# Nanobody mutations at the interface with gliding motility protein GldC

Target, GldC: MSNETNNEIVKSSQIRFNVMLDKENLPVQIQWDADDADVDGLQESKAVILSLWDGLQQNALRIDLWTKDMNVEEMNLFMFQTLSTLGDTYERATNNPELAKEIREFAHHFGYKAEVFGPDHVH

Starting nanobody binder, numbered sequentially along its chain: QVQLAESGGGLVQPGGSLRLSCSASGGSFSLMDFGWYRQAPGKQRELVASIGALIFGGTNYADSVKGRFTISRDNVEKRVYLEMNNLKPEDTAVYYCNAIDYGEHYWGQGTQVTVSS

Structure prediction before any mutation:
């Protein structure tokens, strides 16, 4: 009669990555897809930063990779956007807007220093 | 680029209900994160509810609206909704739809919600 519905598994869903390697085992292409994405076929990516939280060990396992043709300018922009969206994720996950704002402010500081902003970087 | 348009605001008595709708065009809807924010006069814009991309993005709510507001998304119609029940005068604000696409924030123009007896 009483149910503990938090433990019931009713669906599974996958996020998948394909990493294509050259003869020296360097990534030359990264593709991804996900169940329930409304995109057509496998999507291309030049970089992945994946952080996996192990609740038992209380640490984050990192899987970071990028293709050979990822240049520094793209990496700077990628890092800026990653930092900025971590602020958004933090606010949504914790409802702590003040600390999320500090993360976003650091992201902007990084972006300024790494020169990722175009003609409008003076805002 | 991504364009957002809100609708459904209005004047309602305390205890009443409203449903806000946000239509999104441009980009890949299923891959966007969405939020509803509100701003009362003289106050900072605050996050009210959020819903993540794909089917993994759970919902989150500000404490002041938990149990009264429900965010949802319709990937077929490319719309995000905010069901607001048991409205209180302190819910009076301009409500903004927000989307995050490729790390960039997009905002609608806002819709006024006024809760007054």
């Amino acid at each position: 009669m009483s149910n503990e519905t938090n433990n019931e598994i009713v669906k599974s869903s996958q996020i998948r990555f394909n990493v294509m390697l050259d003869k020296e085992n360097l990534p030359v292409q990264i593709q991804w897809d996900a169940d329930d994405a409304d995109v057509d076929g496998l999507q291309e990516s030049k970089a992945v930063i994946l952080s996996l939280w192990d609740g038992l060990q209380q640490n984050a396992l990192r899987i970071d990779l990028w293709t050979k043709d990822m240049n520094v300018e793209e990496m700077n922009l990628f890092m800026f956007q990653t930092l900025s969206t971590l602020g958004d994720t933090y606010e949504r996950a914790t409802n702590n807007p003040e600390l999320a704002k500090e993360i976003r402010e650091f992201a902007h500081h990084f972006g300024y220093k790494a020169e990722v902003f175009g003609p409008d970087h003076v805002h | 680029q991504v364009q957002l348009a809100e609708s459904g605001g209005g004047l309602v008595q305390p205890g009443g209900s409203l449903r806000l709708s946000c239509s999104a065009s441009g980009g890949s809807f299923s891959l966007m994160d969405f939020g509803w924010y509100r701003q009362a006069p003289g106050k900072q814009r605050e996050l009210v509810a959020s819903i993540g991309a794909l089917i993994f993005g759970g919902t989150n709510y500000a404490d002041s609206v938990k149990g009264r507001f429900t965010i949802s998304r319709d990937n077929v119609e490319k719309r995000v909704y905010l069901e607001m029940n048991n409205l209180k005068p302190e819910d009076t604000a301009v409500y903004y739809c927000n989307a995050i696409d490729y790390g960039e924030h997009y905002w609608g123009q806002g819709t006024q919600v006024t809760v007054s007896s």

All structures and binding changes here are computed predictions about each variant's interface, not measurements.

## The binder's CDR2 and CDR3 loops

Is the Ile55Tyr/Gly103Glu variant a stronger binder?

Result: No, it is predicted to be weaker, so the starting design remains the parent sequence. Binder Ile55 rests against target Lys11 and Asp36, while Gly103 grazes target Gln81 and Thr85. The variant cannot be placed reliably, and neither mutation can be blamed alone.

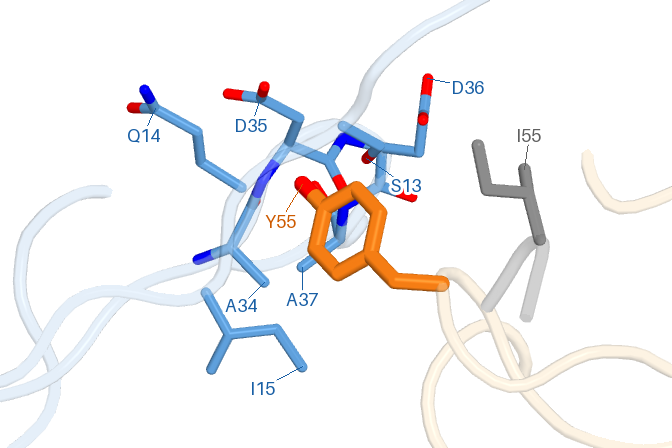
Ile55Tyr overlaid on the parent's pose near target Ser13 and Asp36, with the old side chain gray, the new one orange and target residues blue. In every panel, a dashed line is a polar contact in that particular model; the description keeps to bonds found in a majority of the models.

Is binding impaired by Ile55Tyr/His105Arg?

Result: No, predicted binding is about the same, and the parent sequence stays. Tyr55 trades isoleucine's contacts for packing against target Ser13 and Ile15, with hydrogen bonds to Ser13 and the Gln14 backbone, while binder Phe56 loses Ile15. Arg105 replaces a hydrogen bond to target Asp88 with a salt bridge but lies near the target's like-charged Arg104. Gains and costs may cancel.

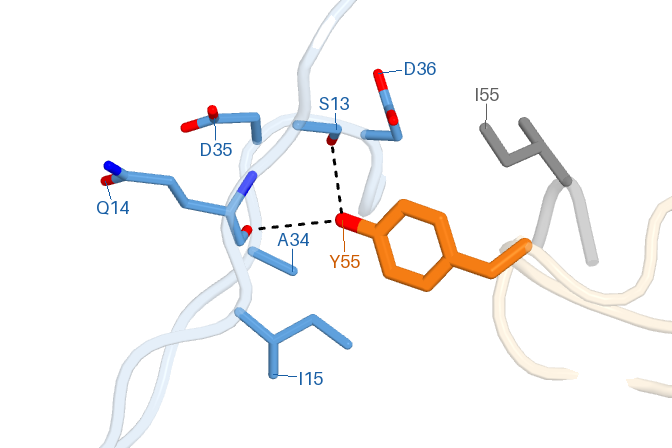
Ile55Tyr near target Ser13, Gln14 and Ile15, with the parent overlaid on the new pose.

## Around target Arg92 and Asp38

Does the Ser50Glu variant enhance binding to the target?

Result: No, it reduces predicted binding and is dropped. Ser50 in CDR2 lies against Arg92 on a target helix. Glutamate might seem a natural partner for arginine, but no dependable pose emerges. Repulsion from target Glu91 or binder Asp33 is one possible cause.

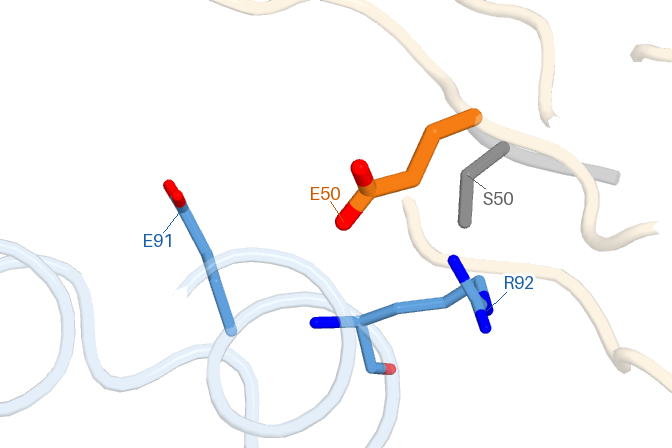
Ser50Glu beside target Glu91 and Arg92.

Does Ser30His reduce how well the binder holds onto the target?

Result: Yes, the modelled hold is reduced, and serine stays. Ser30 in CDR1 hydrogen-bonds to both the side chain and backbone of target Asp38. The variant's placement is uncertain, but a bulky ring may fit this close arrangement less well than a small hydroxyl.

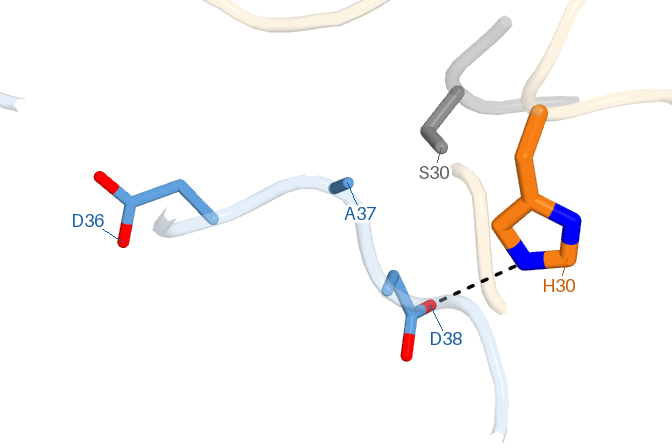
Ser30His beside target Asp36, Ala37 and Asp38.

What is your best estimate: does Ser50Gln strengthen, weaken or preserve binding?

Result: It strengthens binding, by this prediction, and the variant becomes the parent sequence. Where serine meets only target Arg92, glutamine also reaches Glu91. The binder's framework gains hydrogen bonds too, from Asn60 to the target's Glu91 backbone and from Asp63 to target Asn95. Comparison with glutamate suggests that the extra reach helps when it carries no negative charge.

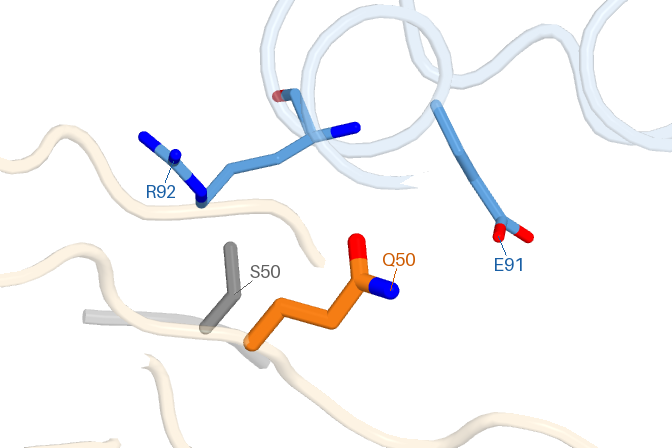
Ser50Gln beside target Glu91 and Arg92.

## The target's loops and strands

Is the Leu54Tyr/Tyr102Trp variant a stronger binder?

Result: Yes, it is predicted to be stronger, and both mutations join the parent sequence. Leu54 in CDR2 touches only target Ala37. Tyr54 spreads across target Ile15, Ala34, Asp36 and Ala37, hydrogen-bonding to Ser13 and the backbone of Asp35 and Asp36. Position 102 in CDR3 only brushes target Gln81 with either ring. The contacts point to Tyr54, although this pair does not separate the effects.

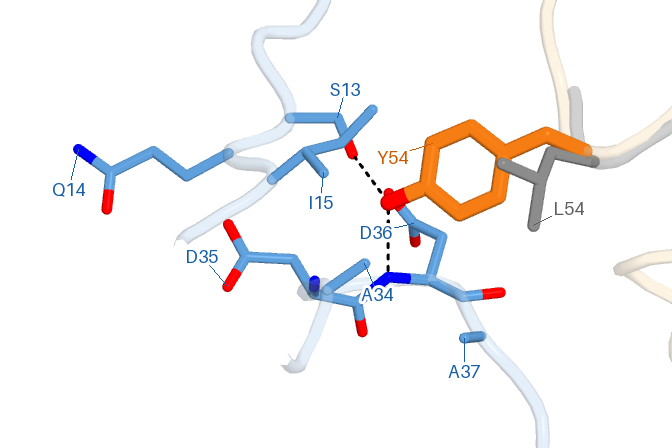
Leu54Tyr among target Ser13, Ile15 and Ala34 through Ala37.

Is binding impaired by Ile55Asn?

Result: Yes, predicted binding is greatly impaired, so isoleucine stays. Asparagine gives up the packing against target Lys11 and Asp36 and finds no lasting partner. Neighbouring Tyr54 loses its hydrogen bonds to target Ser13 and Asp36, and a new salt bridge from binder Lys78 to target Asp38 does not compensate. Nonpolar bulk at position 55 may help seat Tyr54.

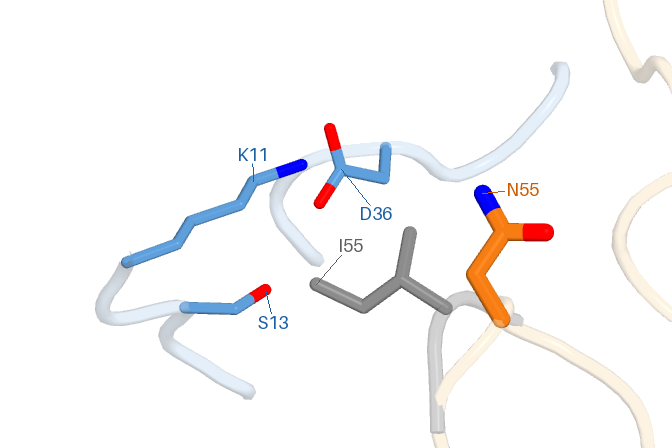
Ile55Asn near target Lys11, Ser13 and Asp36.

Does the Tyr54Arg/Ile55Phe variant enhance binding?

Result: No, it sharply reduces predicted binding and is discarded. Arginine might appear to suit the target's acidic loop, but the pair replaces both Tyr54's hydrogen-bonding ring and Ile55's fit against target Lys11 and Asp36. Without a trustworthy pose, the new contacts are unknown.

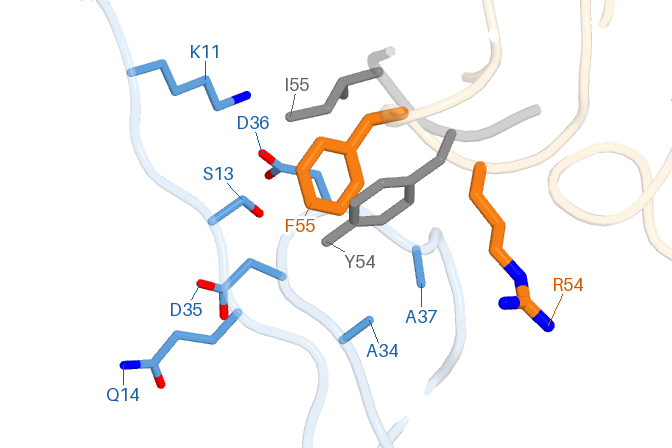
Tyr54Arg/Ile55Phe near target Lys11, Ser13, Asp35 and Asp36.

Does Phe29Ile/Leu31His loosen the binder's hold?

Result: Yes, the computed hold is much reduced, and neither mutation is kept. In the parent's CDR1, the Phe29 backbone hydrogen-bonds to target Asp38, and Leu31 leans on target Trp32. The variant has no clear placement. A reshaped loop or lost nonpolar packing could be responsible.

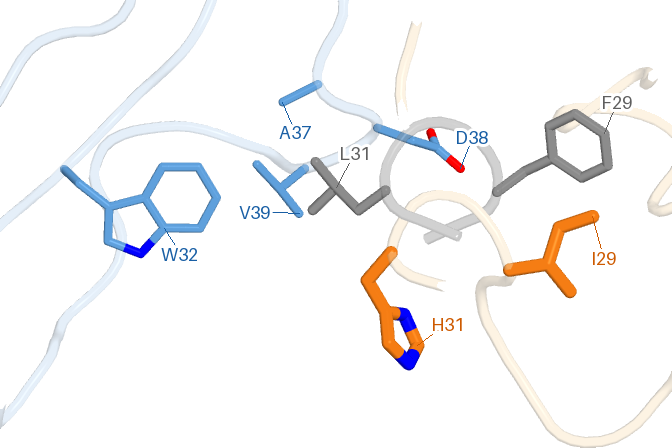
Phe29Ile/Leu31His near target Trp32 and Asp38.

Would you expect Tyr54Val/Ile55Val to strengthen, weaken or preserve binding?

Result: It weakens binding greatly, by this prediction, and the parent sequence stands. No reliable pose is found. The valines are probably too short to span the target surface from Lys11 to Ala37, and their side chains cannot hydrogen-bond.

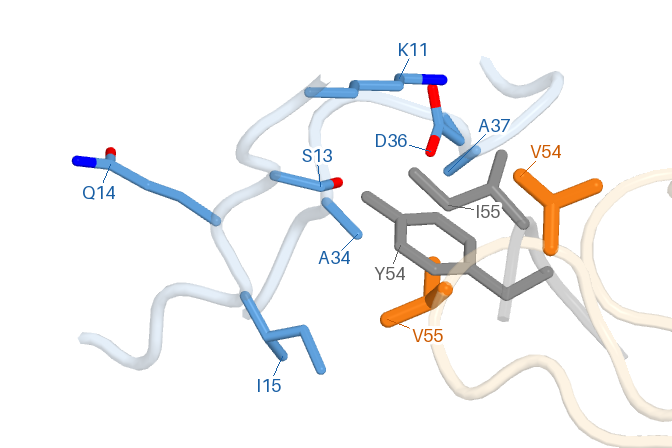
Tyr54Val/Ile55Val near target Lys11, Ile15, Asp36 and Ala37.

## Along the target helix

Is the Asp33Asn/Glu104Phe variant a stronger binder?

Result: No, it is predicted to be far weaker and is set aside. Asp33 in CDR1 forms a salt bridge with target Arg92, which neutral asparagine hardly contacts. In CDR3, Glu104 has no stable partner and Phe104 only skims target Gln81. Binder Leu47 also loses target Glu91. The missing charge pair is the likeliest cause, though it is not tested alone.

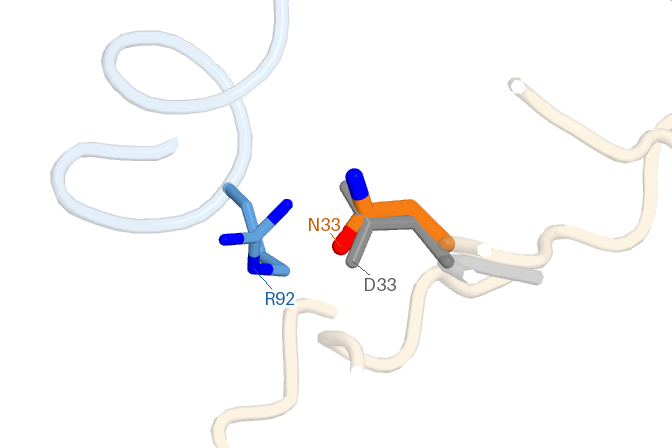
Asp33Asn beside target Arg92.

Is binding impaired by Asp33Glu/Gln50His?

Result: Yes, modelled binding is severely impaired, and the parent sequence is retained. Both original residues meet target Arg92, and the variant cannot be positioned with confidence. Glutamate keeps the charge, so its extra length, the histidine ring or both may disturb the fit.

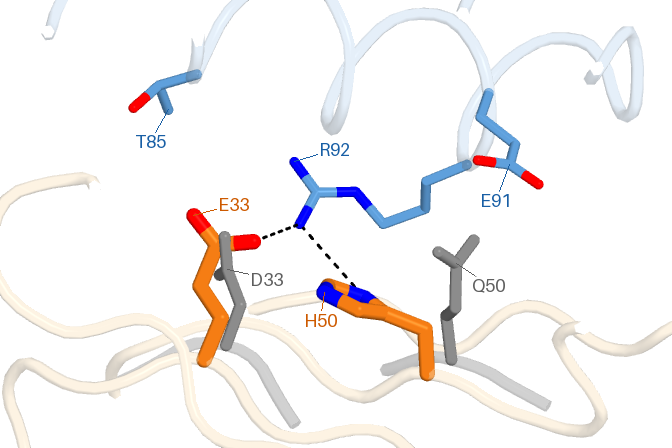
Asp33Glu/Gln50His near target Thr85, Glu91 and Arg92.

Does the Ile100Tyr/Gly103Phe variant enhance binding?

Result: No, predicted binding falls steeply, and both mutations are dropped. In CDR3, Ile100 sits against target Asp88, and Gly103 lightly touches target Thr85. Two large rings may crowd the helix, but there is no dependable pose to confirm this.

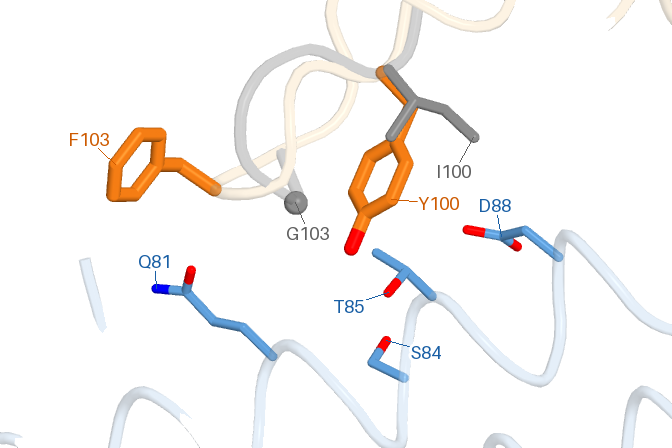
Ile100Tyr/Gly103Phe overlaid on the parent's pose near target Gln81, Thr85 and Asp88.

## The target's acidic loop and the binder's CDR3

Does Ser30Asn/Tyr54Asn reduce the binder's hold on the target?

Result: Yes, the predicted hold is far weaker, and the parent sequence stays. The variant's contacts are unresolved. Asparagine can hydrogen-bond, but it may match neither Ser30's geometry at target Asp38 nor Tyr54's broad packing.

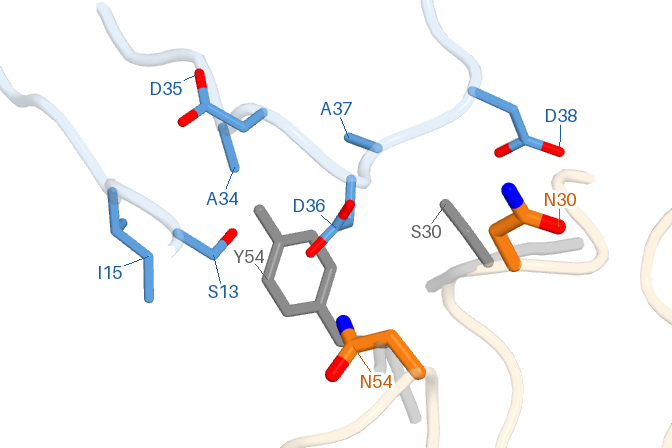
Ser30Asn/Tyr54Asn near target Ser13, Ile15, Asp36 and Asp38.

By your estimate, does Ser30Met/Trp102Leu strengthen, weaken or preserve binding?

Result: It greatly weakens predicted binding and is not kept. No convincing pose emerges. Trp102 has only marginal contact with target Gln81, so suspicion falls on methionine, which lacks the hydroxyl that Ser30 offers target Asp38.

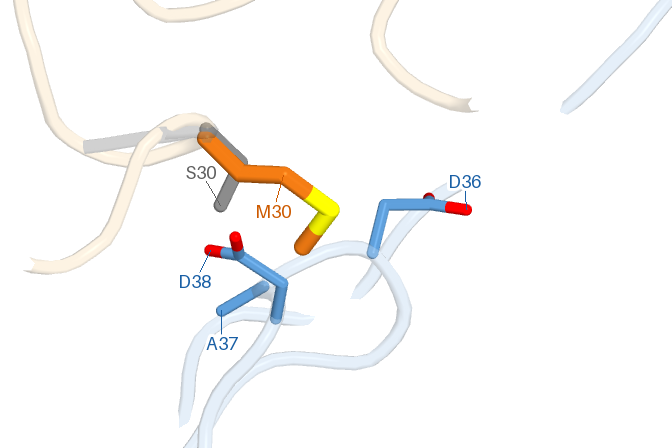
Ser30Met overlaid on the parent's pose beside target Asp36, Ala37 and Asp38.

Is the Tyr54Leu/His105Ser variant a stronger binder?

Result: No, it is computed to be weaker, so the parent sequence is unchanged. Leu54 keeps only target Ala37 from tyrosine's network, and Ser105 loses histidine's hydrogen bond to target Asp88. Binder Ser30 and Phe56 regain some packing, while Leu47 loses target Glu91. Either mutation could contribute.

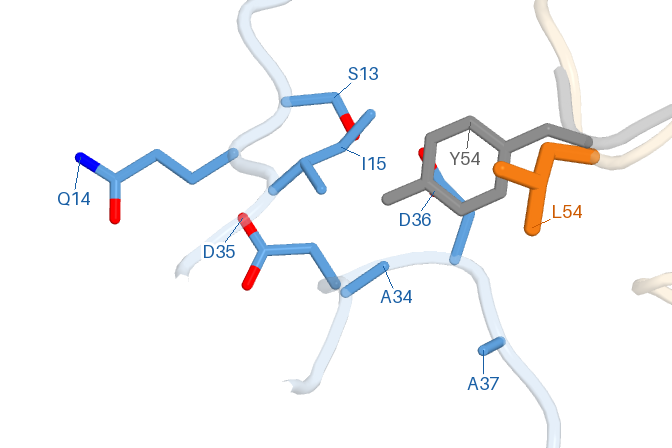
Tyr54Leu among target Ser13, Ile15, Asp36 and Ala37.

Is binding impaired by Asp101Tyr?

Result: Not at all; predicted binding is enhanced, and this variant becomes the parent sequence. Neither residue at this CDR3 position touches the target consistently, so direct contacts do not explain the gain. Elsewhere, binder Ser28 now packs against target Asp38 and hydrogen-bonds to its backbone. Altered loop shape or less negative charge facing an acidic target may help.

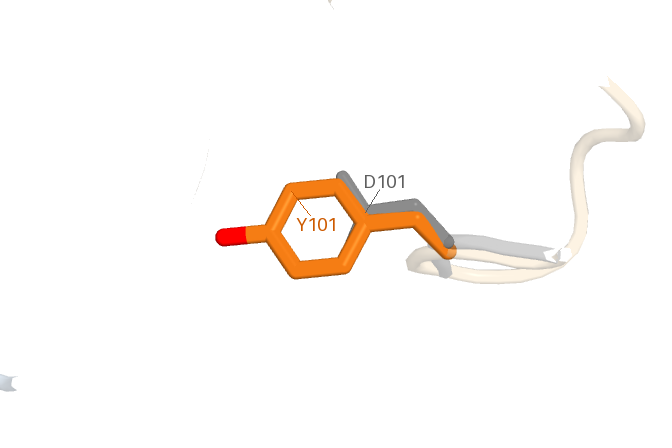
Asp101Tyr, with no target residue close enough to be drawn.

Does the Tyr54His variant enhance binding?

Result: No, it greatly reduces predicted binding, and tyrosine stays. Histidine retains packing only against target Asp36 and loses the hydrogen bonds, while binder Ile55 loses target Lys11. This single mutation suggests that an aromatic ring is not enough without tyrosine's reach and hydroxyl.

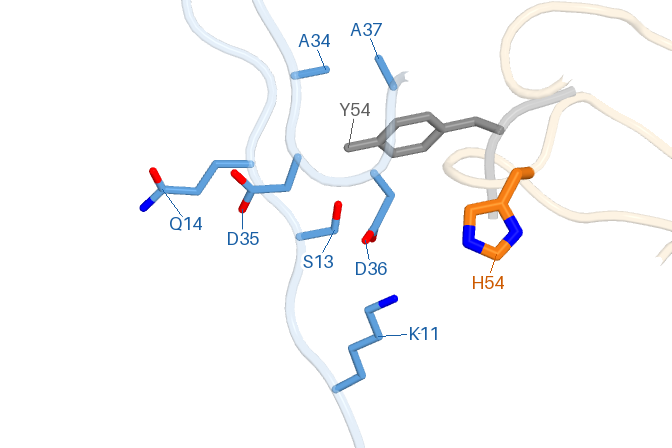
Tyr54His near target Lys11, Ser13 and Asp36.

## The whole interface

The best design carries Ser50Gln/Leu54Tyr/Asp101Tyr/Tyr102Trp. It is predicted to bind far better than the starting nanobody, and its interface is modelled with moderate confidence.

Final sequence: QVQLAESGGGLVQPGGSLRLSCSASGGSFSLMDFGWYRQAPGKQRELVAQIGAYIFGGTNYADSVKGRFTISRDNVEKRVYLEMNNLKPEDTAVYYCNAIYWGEHYWGQGTQVTVSS

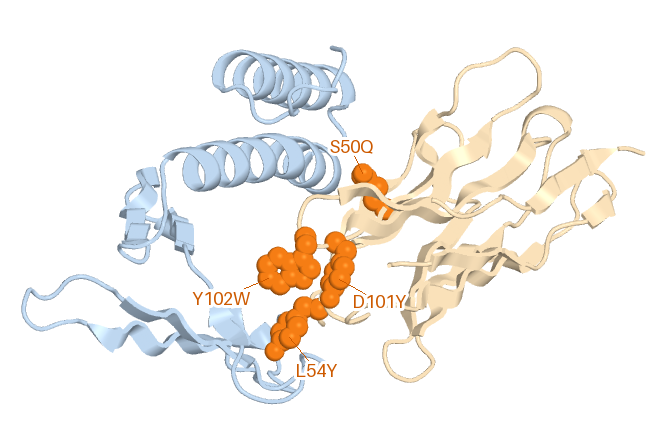
The final complex, with the target pale blue, the binder pale orange and side chains that differ from the start as orange spheres.

At the target's loops, the predictions favor tyrosine at binder position 54, where it combines broad packing with hydrogen bonds to target Ser13 and the Asp36 backbone. Beside it, they favor a sizeable hydrophobic residue at 55: isoleucine fits, and tyrosine is tolerated in one pairing. Target Asp38 appears best served by the small Ser30 and the surrounding CDR1 backbone.

Along the helix, the predictions favor negatively charged Asp33 and neutral Gln50 facing target Arg92, with nonpolar Ile100 and a polar partner such as His105 facing target Asp88. Tyrosine is preferred to aspartate at binder position 101, apparently for indirect reasons, while Trp102 has no demonstrated benefit of its own.

The predictions argue against replacing Tyr54, or introducing asparagine at 55, negative charge at 50 or a larger residue at 30. Changing Asp33, altering Phe29 and Leu31, and adding rings at 100 and 103 also look unfavorable, although that evidence comes only from paired mutations.